Target sequence: MAWSVYIILASDGSLYTGITTDICRRYRQHATGAGAKYFHRGRRPLRVLYRETGHTKSSASRREAAIKQLPRLQKWRLIEAHVT

Starting nanobody (VHH) sequence: QLQLVESGGGLVQAGGSLRLSCTASGSTDEMGWFRQGPGKEREFVASIRWSSGRTYYADSVKGRFTISRDNAKNTLYLQMNSLKSEDTAVYYCAALRIIDPPVAKIHWGKGTRVTVSS

Co-folded model of the target and the binder:
Amino acid sequence: MAWSVYIILASDGSLYTGITTDICRRYRQHATGAGAKYFHRGRRPLRVLYRETGHTKSSASRREAAIKQLPRLQKWRLIEAHVT
Amino acid sequence: QLQLVESGGGLVQAGGSLRLSCTASGSTDEMGWFRQGPGKEREFVASIRWSSGRTYYADSVKGRFTISRDNAKNTLYLQMNSLKSEDTAVYYCAALRIIDPPVAKIHWGKGTRVTVSS
């Protein structure tokens, strides 16, 4: 089963990075409070802004860690380039 | 439309220093510098969160470059010391403006050329 790396825009304007085999299922988990603690206590997912499909679990985990280390400006640059 | 005007580029010998400036026409949430060398992709150099002043640097420039801001002038600075030929690039000012989640945009300046000669 292929893994995806994704970035979600949160309701406070922040960016959440994760990996999953099913983005739709994981998004619902985040939205209903069954997902990451990041989305507890009023912070909600708004939309998926970025995805990289076709990863192994190992390569997705490495990419996730790399993206998490990026400053906010670099994460938004990645998102902007993806849409264009 | 947010406008960004860079200045301070030029020709400098290796080991020398330059100071880049970028003035924004309005408020921003974060500003930073990217650069694009000959035949390379645009790469991150440094950024600063506007409200807190928290800074971030690419590993290749840590200890040599210092990013700073002047809130009153809406101006971003990059002090570049101990310049190397590898620093030769067009330097672009970038500004993140988070307008209303989920709406955010990165604004780019026209760039200022830095050439480091040996």

The target is a GIY-YIG nuclease family protein from Gammaproteobacteria. The site combines a helical stretch (R72, L73, Q74, W76, R77 and E80, preceded by the loop residue P71) with a patch of strand and loop (L9, A10, S11, G13, L46, R47 and L49). Residues are numbered sequentially along each chain, without an antibody numbering scheme. All structures and binding effects here are model predictions, and experiments might show something different.

## Round 1: I106G

I106G is predicted to be deleterious relative to the starting design, the current lead. The binder's I106 lies against target L73, W76, R77 and E80, whereas the glycine variant cannot be placed with confidence. Removing the side chain probably leaves this helical surface uncovered and loosens the binder's backbone.

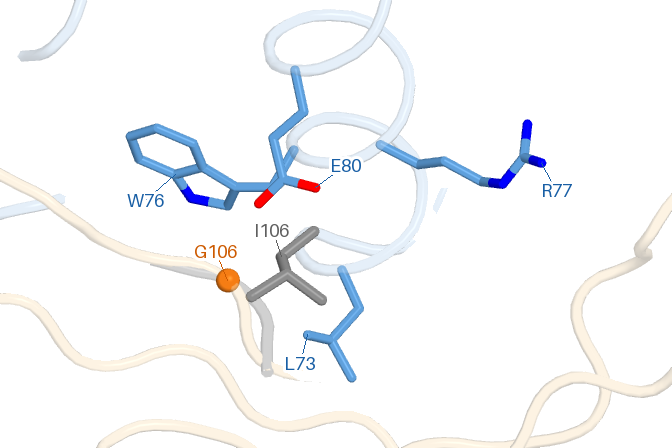
I106G with target L73, W76, R77 and E80, showing the old side chain in gray, the new residue in orange and the target residues in blue. The close-ups each come from a single predicted structure, whose polar contacts are dashed; the text follows the consensus of the predictions, so the two can differ.

## Round 2: A104Y/I106R

The double mutant A104Y/I106R scores below the lead. In the lead, binder A104 and I106 both touch target W76; the variant has no reliable pose. Two larger side chains, one charged, may crowd the tryptophan, but their effects cannot be separated.

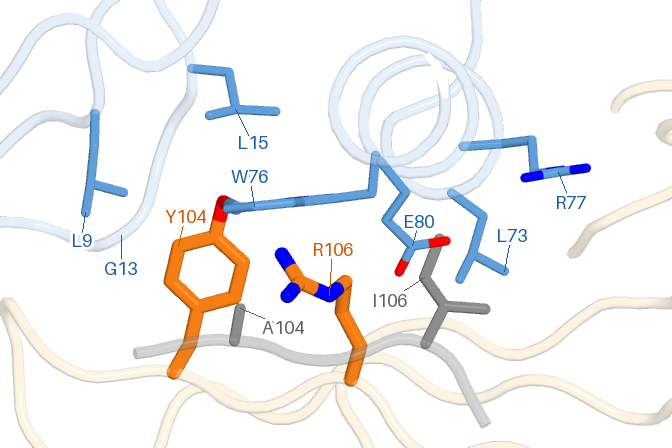
A104Y/I106R with target L9, G13, L15, L73, W76, R77 and E80.

## Round 3: P102F

P102F is predicted to be neutral and is not kept. The binder's proline rests on target L9 and R47, while phenylalanine packs against L46 and makes a backbone hydrogen bond to R47. The two sets of contacts appear to be worth about the same.

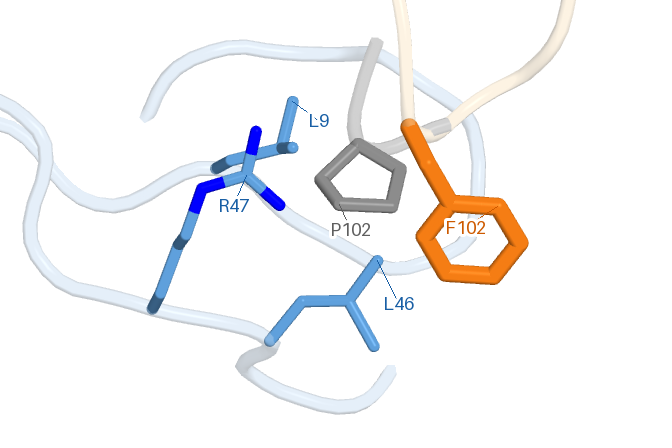
P102F beside target L9, L46 and R47.

## Round 4: E30N

With E30N, predicted binding is weaker. The binder's E30 forms a salt bridge with target R72 and touches L73. Asparagine is shorter and uncharged, so loss of the ion pair is a likely cause, although the variant's placement is too uncertain to show it.

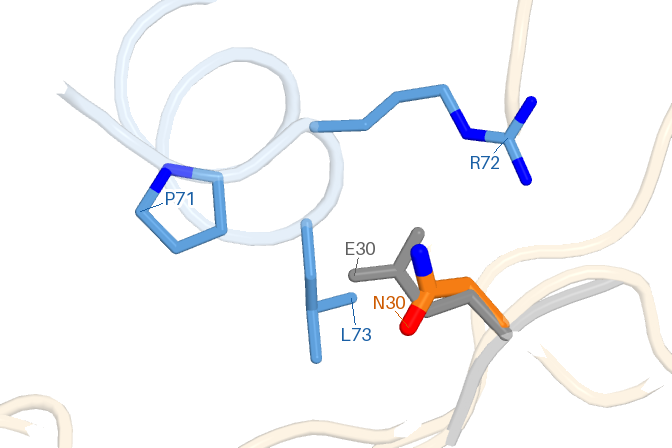
E30N laid onto the lead's pose, with target P71, R72 and L73.

## Round 5: I106Y

I106Y gives a poorer predicted binder than the lead. No dependable pose shows what replaces the isoleucine's contacts with target L73, W76, R77 and E80. With both glycine and tyrosine disfavored, the position seems to need a particular shape, which added bulk does not supply.

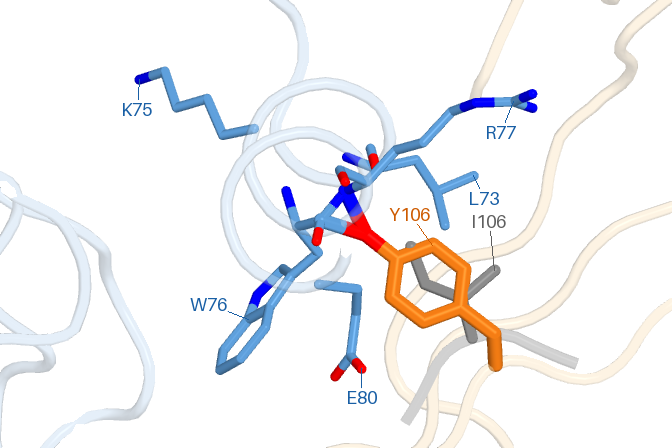
I106Y with target L73, K75, W76, R77 and E80.

## Round 6: I106V

The modelled interaction gets weaker with I106V. Valine keeps isoleucine's branching and hydrophobicity but is one carbon smaller, so it may not reach as far across the target helix. This is an inference, as the variant's contacts are unresolved.

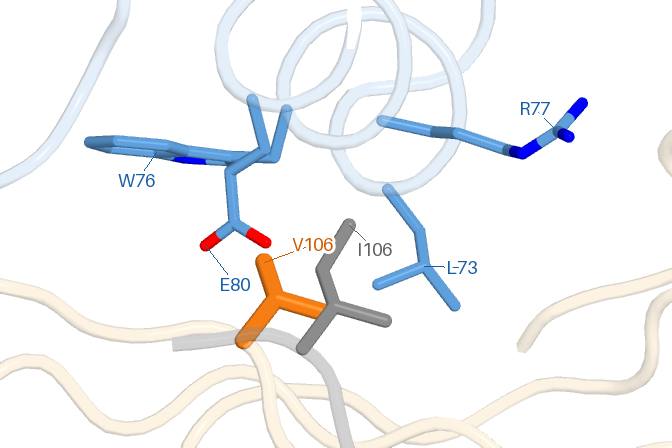
I106V with target L73, W76, R77 and E80.

## Round 7: P101Y/I106K

P101Y/I106K is predicted to be deleterious, and the starting design remains the lead. Binder P101 only grazes target S11 and L46, while I106 is well seated on the helix; the variant has no trustworthy placement. A poor fit for flexible, charged lysine would match the other results at 106, but the tyrosine may contribute too.

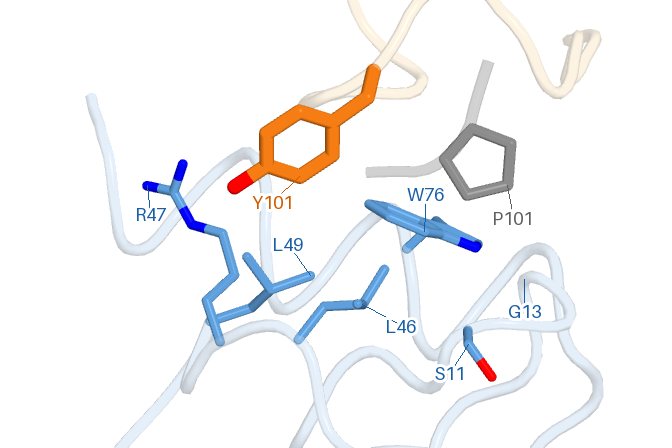
P101Y laid onto the lead's pose, with target S11, G13, L46, R47, L49 and W76.

## Round 8: Y56M/I98L

Y56M/I98L scores above the starting design and becomes the current lead. Binder M56 sits on target P71, as the tyrosine does. I98 barely reaches target G13 and R72, whereas L98, branched farther from the backbone, packs against W76.

Elsewhere, binder I106 gains a backbone hydrogen bond to target E80 and loses its L73 contact, and binder D29 loses its backbone hydrogen bond to target R72. The new hydrophobic contact may help, but this round alone cannot assign credit.

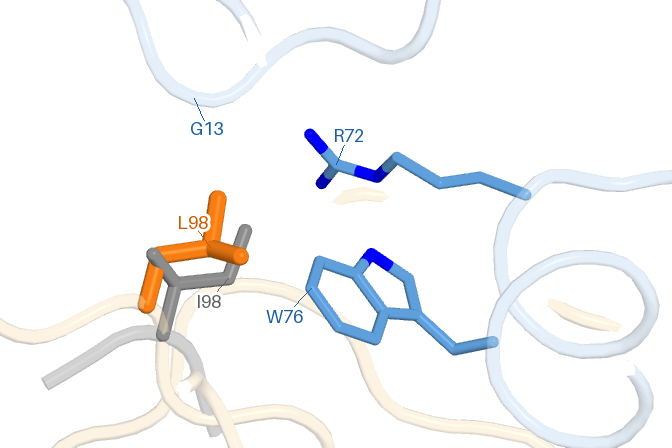
I98L with target G13, R72 and W76.

## Round 9: V103T

Predicted binding is essentially unchanged by V103T, so the lead stays. Binder V103 has no steady contact with the target, and the similarly sized threonine only brushes target R47. Its hydroxyl apparently adds little.

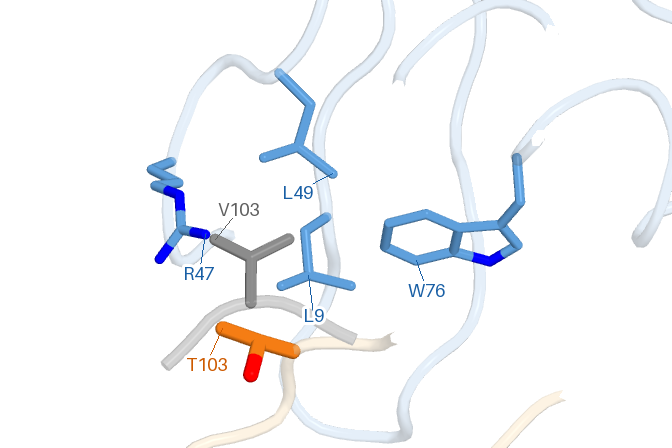
V103T with target L9, R47, L49 and W76.

## Round 10: V103E

V103E is predicted to be beneficial and joins Y56M/I98L in the lead. Like valine, the glutamate makes no persistent target contact. Its neighbors do change: binder P101 settles onto target S11 and G13, and P102 onto target L46. Meanwhile, binder R42 loses its packing and backbone hydrogen bond with target R77, and L98 leaves target W76.

The benefit may come from a shifted loop or from longer-range attraction to this arginine-rich site. Direct contacts at 103 do not explain it.

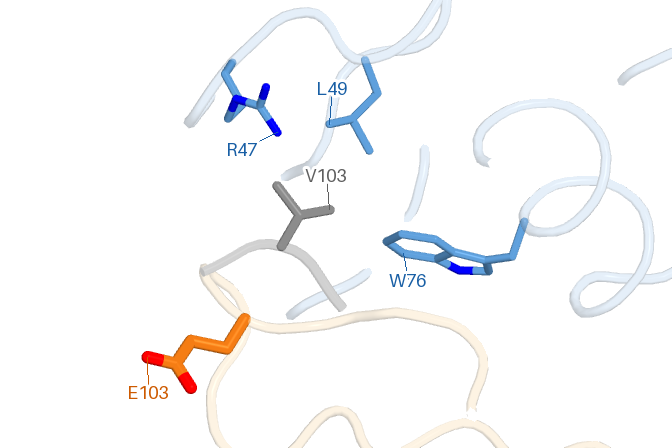
V103E with target R47, L49 and W76.

## Round 11: P101T

P101T makes the modelled interaction weaker. The lead's proline lies against target S11, D12 and G13, while threonine holds no steady contact. Binder P102 also loses target L46, and W108 its hydrogen bond to target E80. New contacts from binder R42 to target R77 and from I106 to target E80 apparently do not compensate. Proline's rigid ring may hold this loop in a suitable shape.

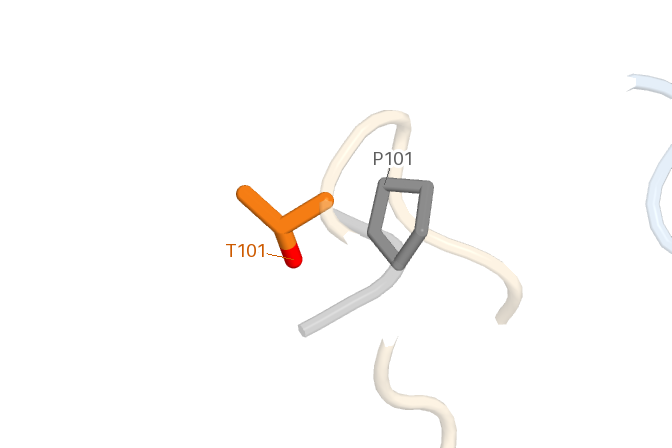
P101T with the old binder laid onto the new pose and no target residue close enough to be drawn.

## Round 12: R49Q/P101V

R49Q/P101V scores far below the lead. Binder R49 packs against target R72 despite their like charges, and glutamine hardly reaches it. V101 touches target L9 in place of S11, D12 and G13, with the same surrounding gains and losses as P101T. The larger drop could reflect disruption at both positions, though neither mutation is tested alone.

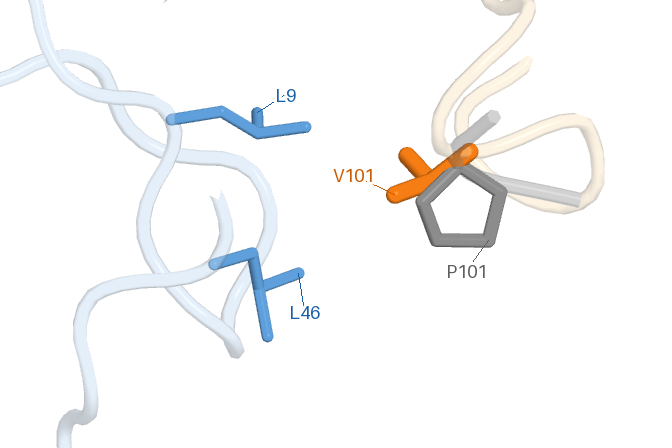
P101V with target L9 and L46, the old binder laid onto the new pose.

## Round 13: E30F/P101Q

Predicted binding is much weaker with E30F/P101Q. In the lead, E30 pairs with target R72 and packs against R72 and L73, while P101 covers target S11 to G13. The variant cannot be positioned reliably. It gives up both a complementary charge and a backbone constraint, and either could matter.

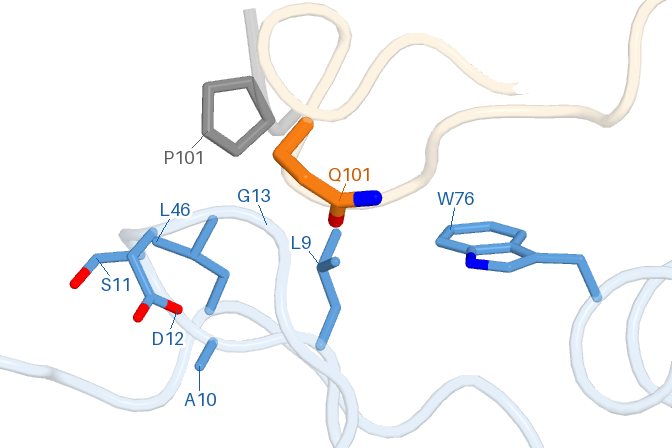
P101Q laid onto the lead's pose, with target L9 through G13, L46 and W76.

## Round 14: E30N

E30N, now made in the Y56M/I98L/V103E background, is predicted to be strongly deleterious. Again no convincing pose emerges. The loss in two backgrounds suggests that a short, neutral amide cannot replace the glutamate that reaches target R72 and L73.

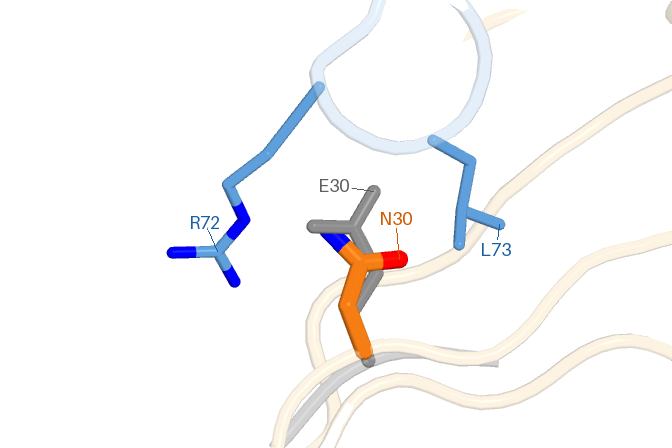
E30N laid onto the lead's pose, with target R72 and L73.

## Round 15: M56Y

M56Y, which restores the starting residue, gives a better predicted binder, and the lead becomes I98L/V103E. Both side chains contact target P71, but a flat aromatic ring probably suits the proline better than flexible methionine does. Binder S47 gains contact with target L73, while E30 keeps its salt bridge but loses its packing against target R72 and L73. The result points to I98L as the useful half of round 8, although the background differs.

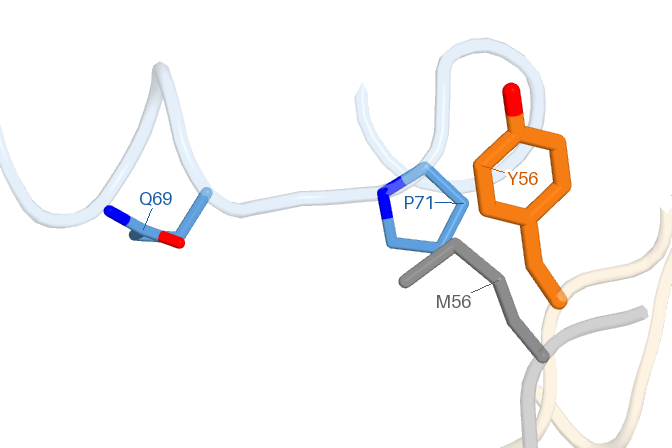
M56Y with target Q69 and P71.

## Round 16: D29W

With D29W, the modelled interaction gets much weaker. In the current lead, both D29 and E30 form salt bridges with target R72. Tryptophan only skims that arginine, and E30 loses its bridge too, instead touching target L73 and hydrogen bonding to its backbone. One bulky, neutral residue thus appears to cost both ion pairs.

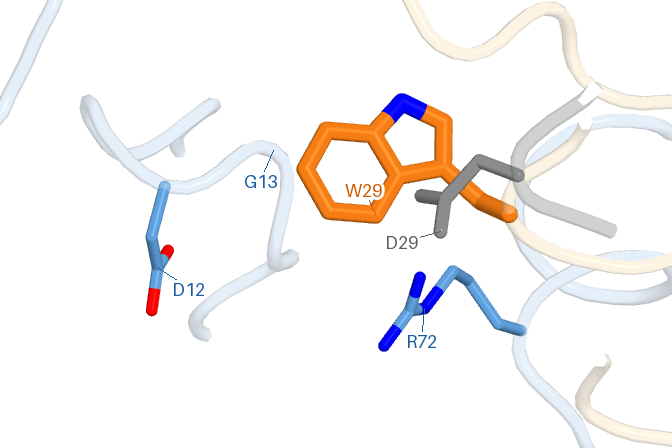
D29W with target D12, G13 and R72.

## Round 17: R49P

R49P is a far poorer predicted binder than the lead. Proline loses the arginine's packing against target R72 and finds no steady replacement. Binder E30 trades its salt bridge for L73 packing and hydrogen bonds to the target backbone at R72 and L73. Binder F44 and S47 also lose target P71 and L73, respectively. R49 may therefore help organize its neighbors, despite the like charge nearby.

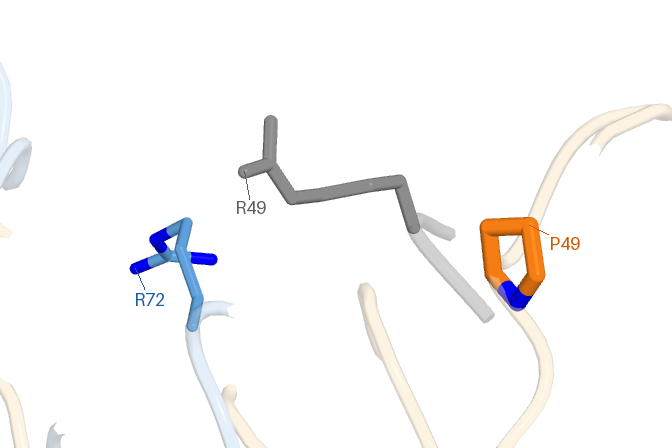
R49P with target R72.

## Round 18: R49W

R49W scores far below the lead. Tryptophan still lies against target R72, binder E103 gains a salt bridge to target R47, and E30 gains contacts with target L73. Yet, as with proline, the binder loses the E30 salt bridge, F44's contact with target P71 and S47's with target L73. Simply touching R72 seems insufficient if the surrounding arrangement is lost.

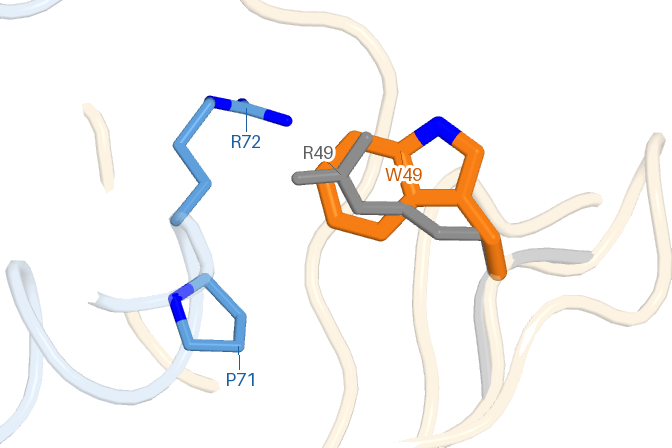
R49W with target P71 and R72, the old binder laid onto the new pose.

## Round 19: E30D/S52G

E30D/S52G is predicted to be strongly deleterious. Binder D30 keeps the salt bridge to target R72 and also packs against it, while position 52 has no steady contact before or after. Binder R49 loses its packing on target R72, and R42 moves away from target R77. These changes do not readily explain so large a drop; the shorter acid, a more flexible loop at glycine, or both could be responsible.

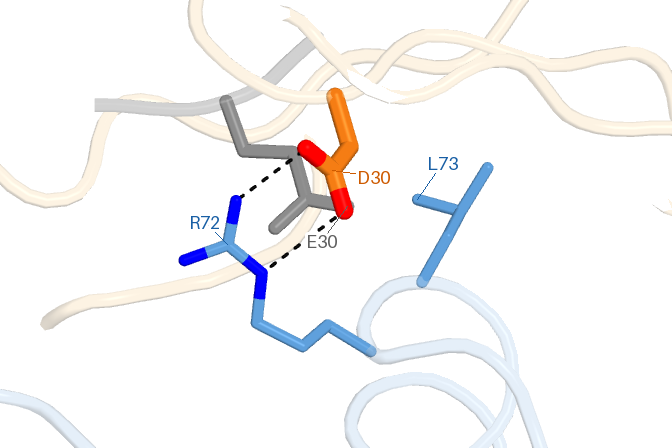
E30D with target R72 and L73.

## The best design and what the target favors

The best design is the lead from round 15. It differs from the start by I98L/V103E and is a far better predicted binder, with an interface modelled at moderate confidence.

Final sequence: QLQLVESGGGLVQAGGSLRLSCTASGSTDEMGWFRQGPGKEREFVASIRWSSGRTYYADSVKGRFTISRDNAKNTLYLQMNSLKSEDTAVYYCAALRLIDPPEAKIHWGKGTRVTVSS

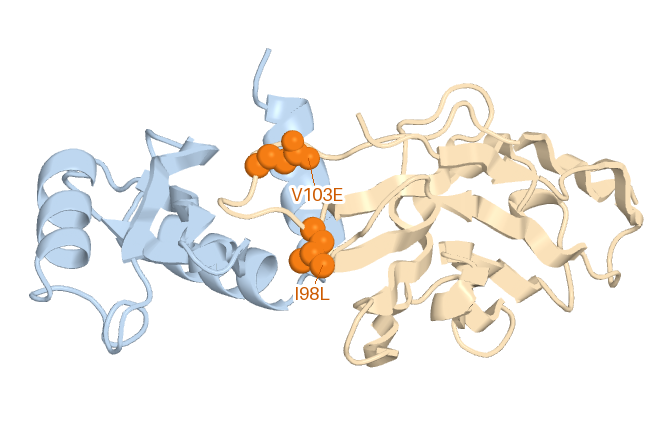
The final complex, with the target in pale blue, the binder in pale orange and the side chains changed by I98L/V103E as orange spheres.

The predictions favor two acidic binder residues, D29 and E30, paired with target R72, with binder R49 packed alongside. Around the target helix they favor hydrophobic and aromatic side chains: F44 and Y56 on target P71, F34 on L73 and R77, L96 and I106 on L73 and W76, A104 on W76, and W108 on R77 and E80. Isoleucine outranks every alternative tried at 106, and tyrosine outranks methionine at 56.

Toward the target's strands and loop, the binder does best with proline at 101, while 102 accepts proline or phenylalanine in the starting background. Glutamate is favored at 103 and probably leucine at 98, though neither has a steady target contact in the final model.

The predictions argue against removing the charge at binder positions 29 or 30, resizing I106 or replacing P101. They also argue against replacing binder R49 merely because it sits near another positive charge, since every variant that does so has much weaker predicted binding.